Fitting a nanobody to a yippee-like protein

The surface this nanobody covers on its target, a yippee-like protein from otophysan fish, combines a largely hydrophobic stretch of strands with loops bearing threonine, cysteine, glycine and histidine. All structures and binding outcomes here are computed, not measured.

Target sequence: MADYRNCSVLQCMTCNTVLGDSLGICGEVQSLQSIICLKVTEDVKVDKKLEMSLNGQLAFSTYQVLHCAGCHGAVGLALHSTPEHLSALRNLFLLRKELMNCYMLRSGTCVKASKVNFKHRPVDKNIKELKQDLEAQLKQVKILEEMMEKLYTDSVSVV

Starting nanobody: QVQLQESGGGLVQAGGSLRLSCAGSGRTGTIGLRAWFRQAPGKEREFVSSILIDNGSAVYRDSVKGRFTIARDNAANAVYLQMNSLKPEDTAVYYCAAQDAETFEFYWGQGTQVTVSS

A model of the two together, with the target as the first chain:
Amino acid sequence: MADYRNCSVLQCMTCNTVLGDSLGICGEVQSLQSIICLKVTEDVKVDKKLEMSLNGQLAFSTYQVLHCAGCHGAVGLALHSTPEHLSALRNLFLLRKELMNCYMLRSGTCVKASKVNFKHRPVDKNIKELKQDLEAQLKQVKILEEMMEKLYTDSVSVV
Amino acid sequence: QVQLQESGGGLVQAGGSLRLSCAGSGRTGTIGLRAWFRQAPGKEREFVSSILIDNGSAVYRDSVKGRFTIARDNAANAVYLQMNSLKPEDTAVYYCAAQDAETFEFYWGQGTQVTVSS
């Protein structure tokens, strides 16, 4: 079973559009046959419709379906509210393994994501740490953007 | 389960036109996407076009934009691919496909041969 750390990108199996990369992958949830992602590319379109599952592994969860921009195919879910046993997956992207290919860096080949192991760490801990890191990075970017806007405004203010 | 049946393939001269049809039957109520793929000898199957069943929004592979048009007939559980200005490079077996909006499972037709002679 190939290790996901050698994967550079996740591609839609249907049309080869890049939907994610290895930096965004934080594990998998086997019961949902899904790769857990903190972020996805702009070519993952989030359906505006909020849906709720009534049964199965996602019973009483709300979610939005994710679509590939290249072919419109459904490729996964974005979870919002969930029962407690799925709470670690809230506000994450779940890409279905059987709908993805991985580009493998060492071999330079694409393999089906179903043949790749994404389970190297306990999912709950890694997700919390990655969320905190991402939030901290976004806060720094916002601070830098505000500082750059102020500097630009000050430098342009005299005619 | 969903069954898909293609028809309308055949031999046509370059610059000509063909219209492919794909009839669907079975439990089609949760199908959200219909699509066409093609596979030329010695090549991998490639995406051609898709259409969303609910709103008719369509996408096309770049090499067929402006020449091919996908259309739906929801009452007939059918989709069509109008292929105009055909080129020898369009020669392939054309497959129709459907994706279930709830399970994300894909269903495939048997394929119909399209041959474009120069």

Numbering runs sequentially along each chain, not by an antibody scheme. The binder's CDR2 loop meets target Cys71 and His72, its framework covers target Thr14, and its CDR3 loop lies across target Ala74 to Leu77.

Binder Leu52 and Val59, in CDR2, both touch target His72, and Val59 also meets Cys71. Is changing leucine 52 to phenylalanine and valine 59 to phenylalanine a help, a hindrance or neither?

Prediction: A help, and both substitutions are carried forward. Phe52 rests against target His67 and Phe59 against His72, suggesting that aromatic rings suit these histidines, though neither substitution is tested alone. Elsewhere, binder Glu44 gains a hydrogen bond to target Asn16, binder Phe47 and Phe106 reach target Gly70 and Thr14 respectively, and binder Leu33 eases off His72.

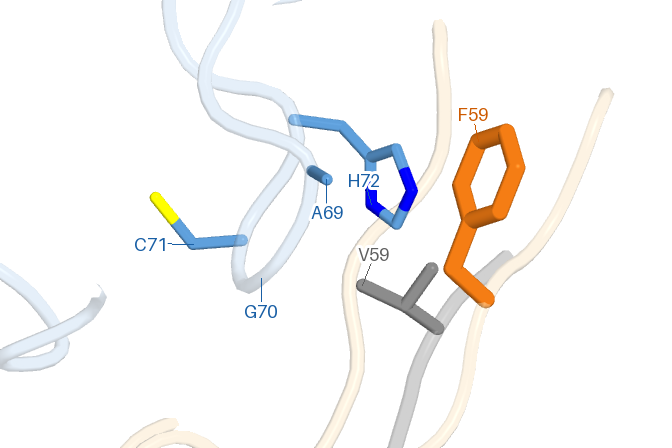
Valine 59 to phenylalanine beside target Cys71 and His72, with the old side chain gray, the new one orange and target residues blue. These views use one predicted model apiece and draw its polar contacts as dashes; the text counts only contacts that most of the models share.

Binder Leu33, in CDR1, now only grazes target Cys71 to Gly73, while Phe52 touches target His67. How would you rate leucine 33 to asparagine with phenylalanine 52 to serine?

Prediction: Very harmful, most likely. No reliable bound arrangement emerges, perhaps because a small serine cannot replace the ring against His67.

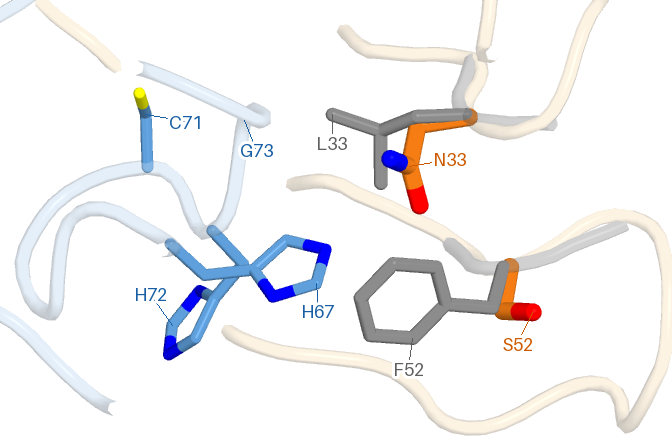
Leucine 33 to asparagine and phenylalanine 52 to serine, overlaid on the earlier pose near target His67 and His72.

Binder Gln99, in CDR3, lies against target Gly73 and Ala74, hydrogen bonding to the latter's backbone. Does glutamine 99 to asparagine, with phenylalanine 52 to tyrosine beside target His67, give a tighter or looser binder than the best design so far?

Prediction: Much looser, with no dependable placement on the target. Asparagine may be too short to reach the backbone, although tyrosine's added hydroxyl could also interfere.

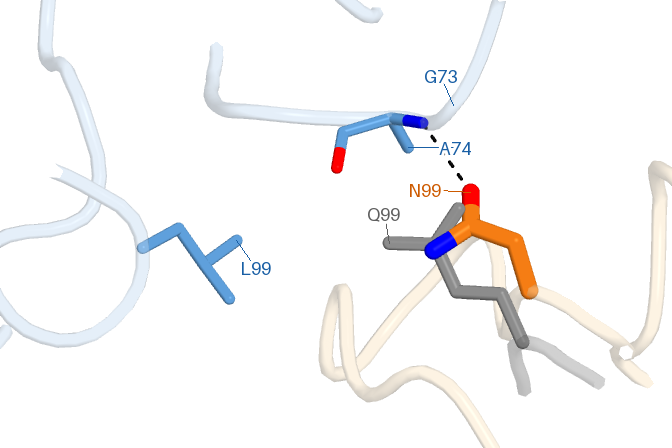
Glutamine 99 to asparagine near target Gly73, Ala74 and Leu99.

Binder Ser50, in CDR2, hydrogen bonds to the backbone of target Cys71, and Phe59 leans on target His72. Would serine 50 to aspartate with phenylalanine 59 to valine leave the nanobody worse at holding its target, or better?

Prediction: Far worse, and the complex becomes uncertain. Valine is accommodated in the starting design, so suspicion falls more on aspartate, which replaces a hydroxyl with a charge close to the target backbone.

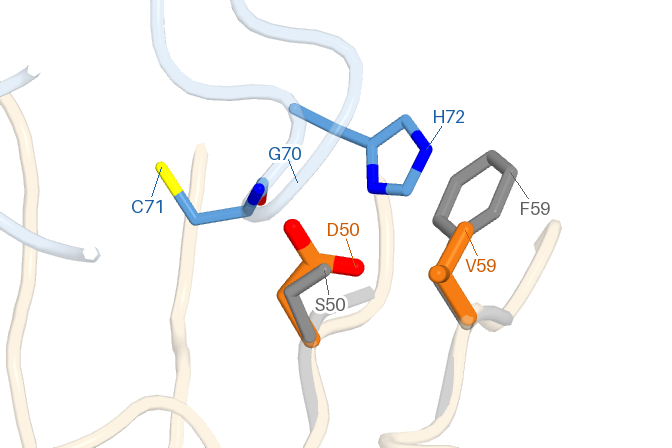
Serine 50 to aspartate and phenylalanine 59 to valine, overlaid on the earlier pose near target Cys71 and His72.

In CDR3, the backbone of binder Thr103 hydrogen bonds to target Arg96, while Phe104 covers target Ala74 to Leu77, Arg96 and Leu99. Does threonine 103 to tyrosine with phenylalanine 104 to glutamate favor or disfavor binding?

Prediction: It strongly disfavors binding, leaving no trustworthy interface. Burying a carboxylate on this greasy patch is probably costly, and the bulkier tyrosine may contribute.

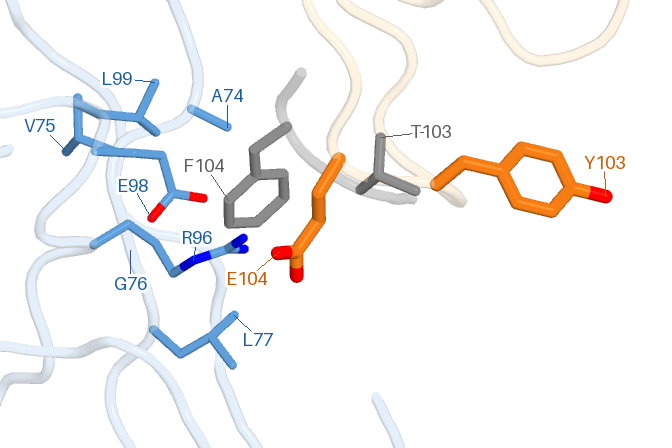
Threonine 103 to tyrosine and phenylalanine 104 to glutamate, overlaid on the earlier pose near target Leu77, Arg96 and Leu99.

Binder Phe106, in CDR3, touches target Thr14, and Leu33 skims the target's His72 loop. Does leucine 33 to lysine with phenylalanine 106 to tryptophan raise, lower or preserve binding?

Prediction: It roughly preserves binding, and the pair is not kept. Lys33 lies along target His72 and Gly73 and hydrogen bonds to the His72 backbone. Trp106 hydrogen bonds to target Thr14 and touches Gly73. The new bonds may merely repay the cost of taking polar groups out of water.

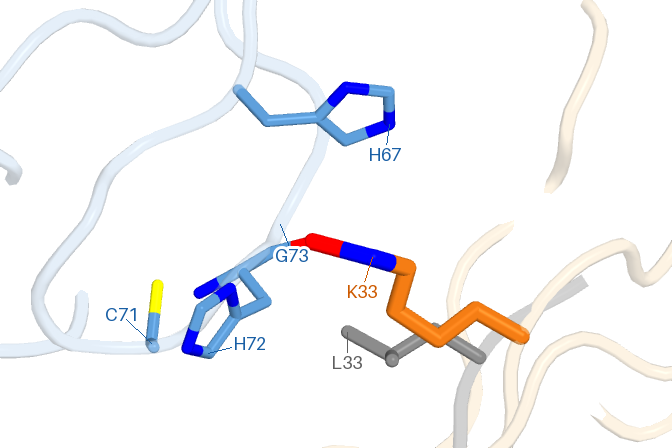
Leucine 33 to lysine near target His72 and Gly73.

Binder Leu33 has little hold on the loop where Phe59 meets target His72. What is your verdict on leucine 33 to phenylalanine with phenylalanine 59 to leucine?

Prediction: A major hindrance, with no convincing docking. A ring at 33 might crowd the loop, while leucine at 59 offers the histidine no aromatic face.

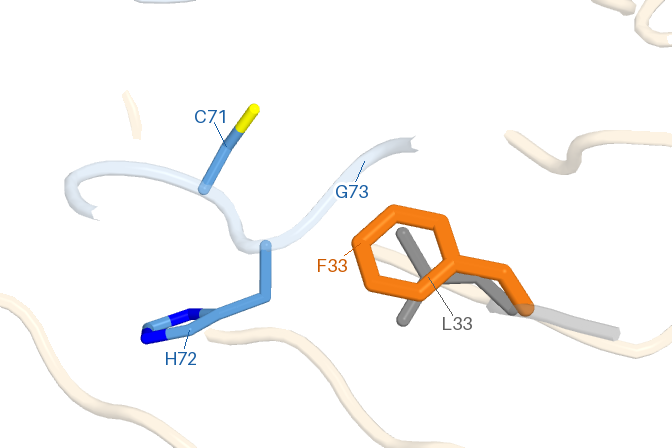
Leucine 33 to phenylalanine, overlaid on the earlier pose near target Cys71, His72 and Gly73.

Binder Gln99 bonds to the backbone of target Ala74, and Phe106 rests on target Thr14. How does glutamine 99 to phenylalanine with phenylalanine 106 to proline rate?

Prediction: Most likely very harmful, as the binder finds no clear position. Phenylalanine cannot supply glutamine's hydrogen bond, and proline may distort CDR3.

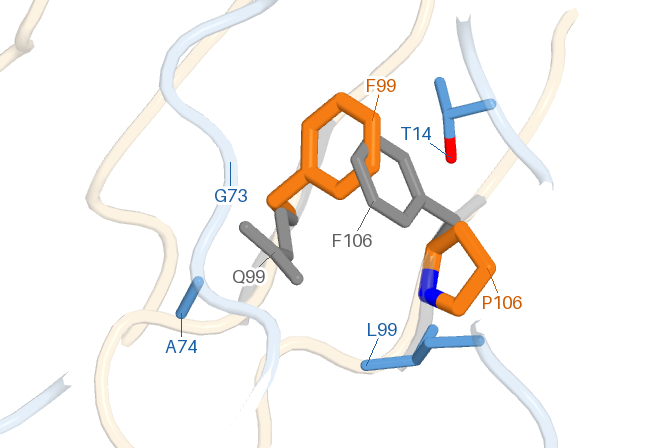
Glutamine 99 to phenylalanine and phenylalanine 106 to proline, overlaid on the earlier pose near target Thr14 and Ala74.

Binder Ser50 bonds to the backbone of target Cys71, and Phe104 covers the patch around target Leu77. Is binding tighter or looser with serine 50 to tyrosine and phenylalanine 104 to tyrosine?

Prediction: Far looser, without a credible complex. Tyrosine may be too large for serine's place, or its hydroxyl may lack a partner at 104.

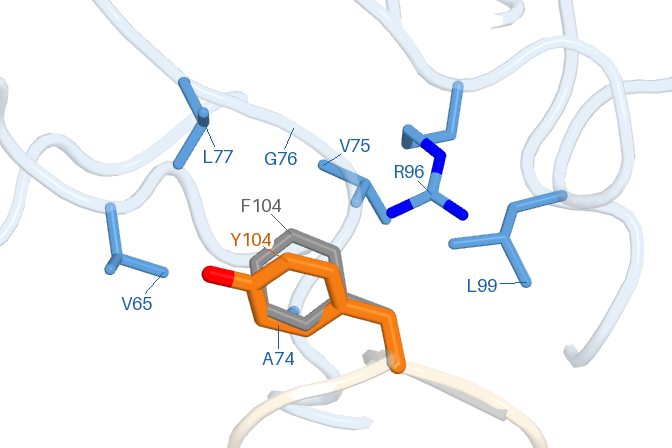
Phenylalanine 104 to tyrosine, overlaid on the earlier pose near target Val65, Leu77 and Leu99.

Starting from those same contacts, would the binder fare better or worse with serine 50 to glycine and phenylalanine 104 to tryptophan?

Prediction: Much worse, and its placement is unresolved. Glycine removes the hydroxyl beside target Cys71 and tryptophan demands more room, so this design alone cannot tell us which matters.

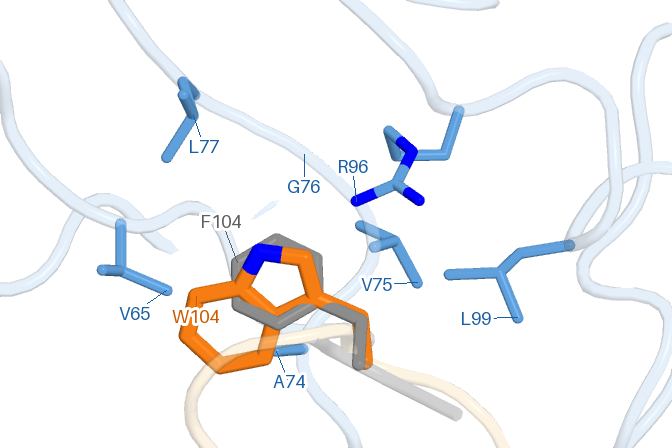
Phenylalanine 104 to tryptophan, overlaid on the earlier pose near target Leu77, Arg96 and Leu99.

Binder Phe52 contacts target His67, and Phe104 the hydrophobic patch. Is binding favored or disfavored by phenylalanine 52 to glutamine with phenylalanine 104 to asparagine?

Prediction: Heavily disfavored, with no well-defined interface. Trading both rings for polar amides probably gives up too much nonpolar contact.

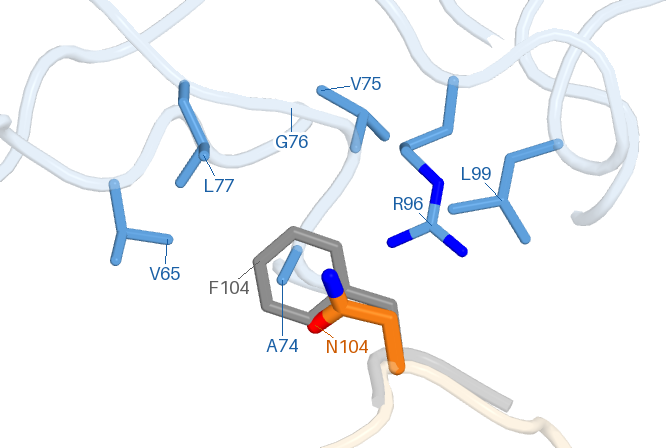
Phenylalanine 104 to asparagine, overlaid on the earlier pose near target Val75, Leu77 and Leu99.

Binder Asn55 and Ser57, in CDR2, make no consistent contact with the target. Does asparagine 55 to aspartate with serine 57 to aspartate raise, lower or preserve binding?

Prediction: It raises binding, and both substitutions join the best design so far. Neither aspartate touches the target steadily, so contacts do not explain the gain. Longer-range electrostatics or altered loop shape are possibilities.

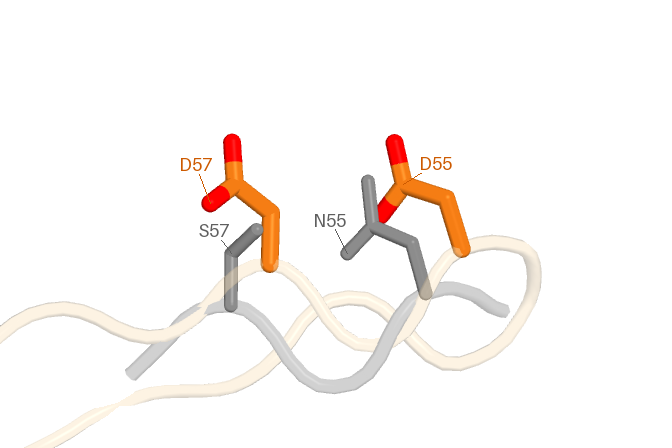
Asparagine 55 to aspartate and serine 57 to aspartate, with no target residue near enough to draw.

Binder Phe104 still covers target Ala74 to Leu77, Arg96 and Leu99, and Phe106 touches target Thr14. Is phenylalanine 104 to tryptophan with phenylalanine 106 to tryptophan a help, a hindrance or neither?

Prediction: A large help, and both are kept. Trp104 covers the same residues, plausibly more fully, while Trp106 stays against Thr14 and adds a hydrogen bond to it. Binder Thr103 loses its backbone bond to target Arg96. Each tryptophan has appeared before with other partners and no gain, so neither earns sole credit, but the earlier failure with Trp104 now points more toward glycine at 50.

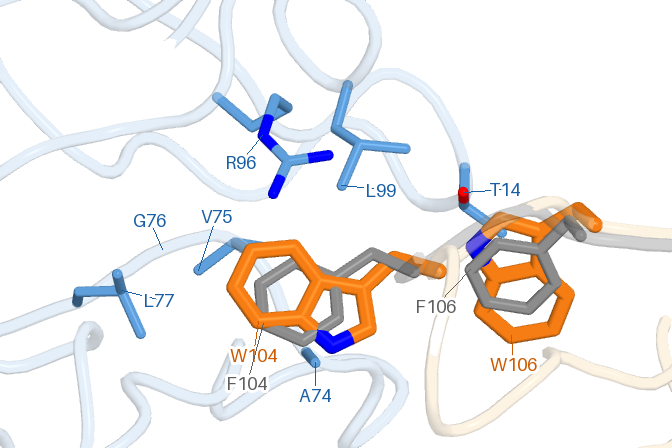
Phenylalanines 104 and 106 to tryptophan near target Thr14, Leu77, Arg96 and Leu99.

Binder Gln99 holds the backbone of target Ala74, beside the patch under Trp104. Does glutamine 99 to leucine with tryptophan 104 to phenylalanine bind more tightly or more loosely than the best design so far?

Prediction: Far more loosely, with no settled binding mode. Earlier designs dock with Phe104, so leucine's inability to make the side-chain hydrogen bond probably contributes.

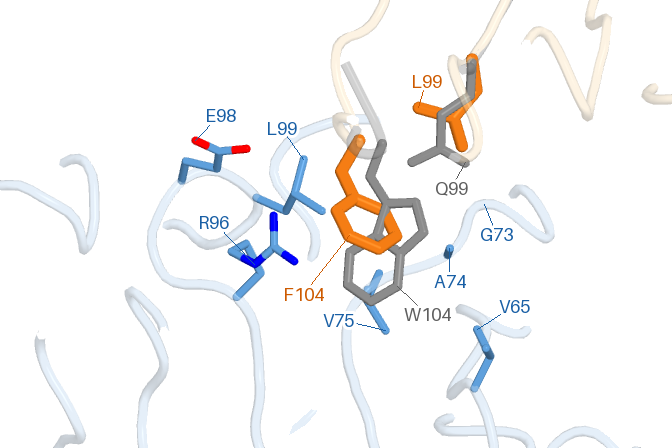
Glutamine 99 to leucine and tryptophan 104 to phenylalanine, overlaid on the earlier pose near target Ala74, Arg96 and Leu99.

With binder Gln99 on target Ala74 and Trp104 on the neighboring patch, would glutamine 99 to alanine and tryptophan 104 to glutamate yield a worse binder or a better one?

Prediction: A far worse one, and no reliable complex appears. The likely cause is losing a hydrogen bond while setting a charge against hydrophobic residues.

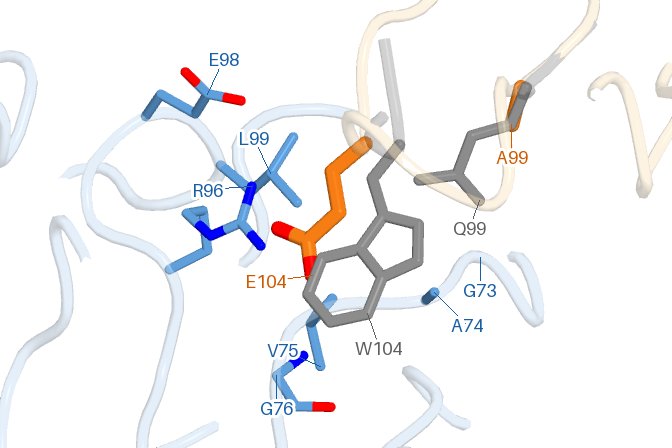
Glutamine 99 to alanine and tryptophan 104 to glutamate, overlaid on the earlier pose near target Ala74, Val75 and Arg96.

The best design overall carries Phe52, Asp55, Asp57, Phe59, Trp104 and Trp106. Its interface is modelled with confidence, and it is predicted to bind far better than the starting nanobody.

Final sequence: QVQLQESGGGLVQAGGSLRLSCAGSGRTGTIGLRAWFRQAPGKEREFVSSIFIDDGDAFYRDSVKGRFTIARDNAANAVYLQMNSLKPEDTAVYYCAAQDAETWEWYWGQGTQVTVSS

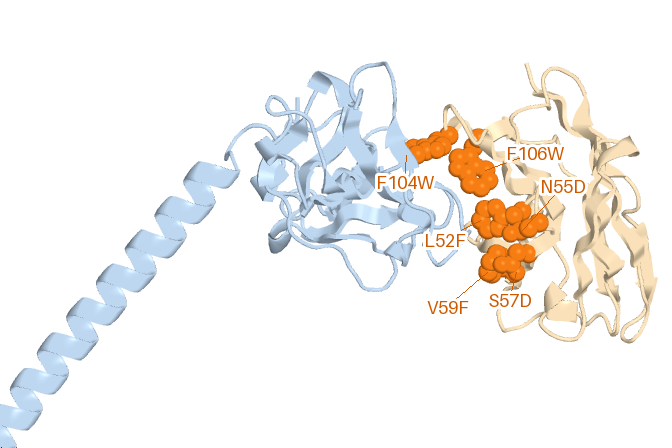
The whole final complex, with the target pale blue, the binder pale orange and side chains that differ from the start as orange spheres.

Against this target, the predictions favor aromatic side chains on the binder: tryptophan at 104 over target Ala74 to Leu77, Arg96 and Leu99, tryptophan at 106 bonding to target Thr14, and phenylalanines at 52 and 59 against the target's His67 and His72 pair. They also favor keeping binder Ser50, which in the final design bonds to both the target Cys71 backbone and His72, and binder Gln99, which bonds to the target Ala74 backbone. The aspartate pair at 55 and 57 is favored without steady contact. The unchanged framework completes the modelled interface, with binder Phe37, Arg45 and Trp108 at target Thr14, Glu44 at target Asn16, and Phe47 on target Gly70 and Cys71.

The predictions disfavor designs that put glutamate or asparagine at 104, lose the rings at 52 or 59, or replace Ser50 or Gln99. Since the substitutions all come in pairs, each of these single-position preferences remains an inference.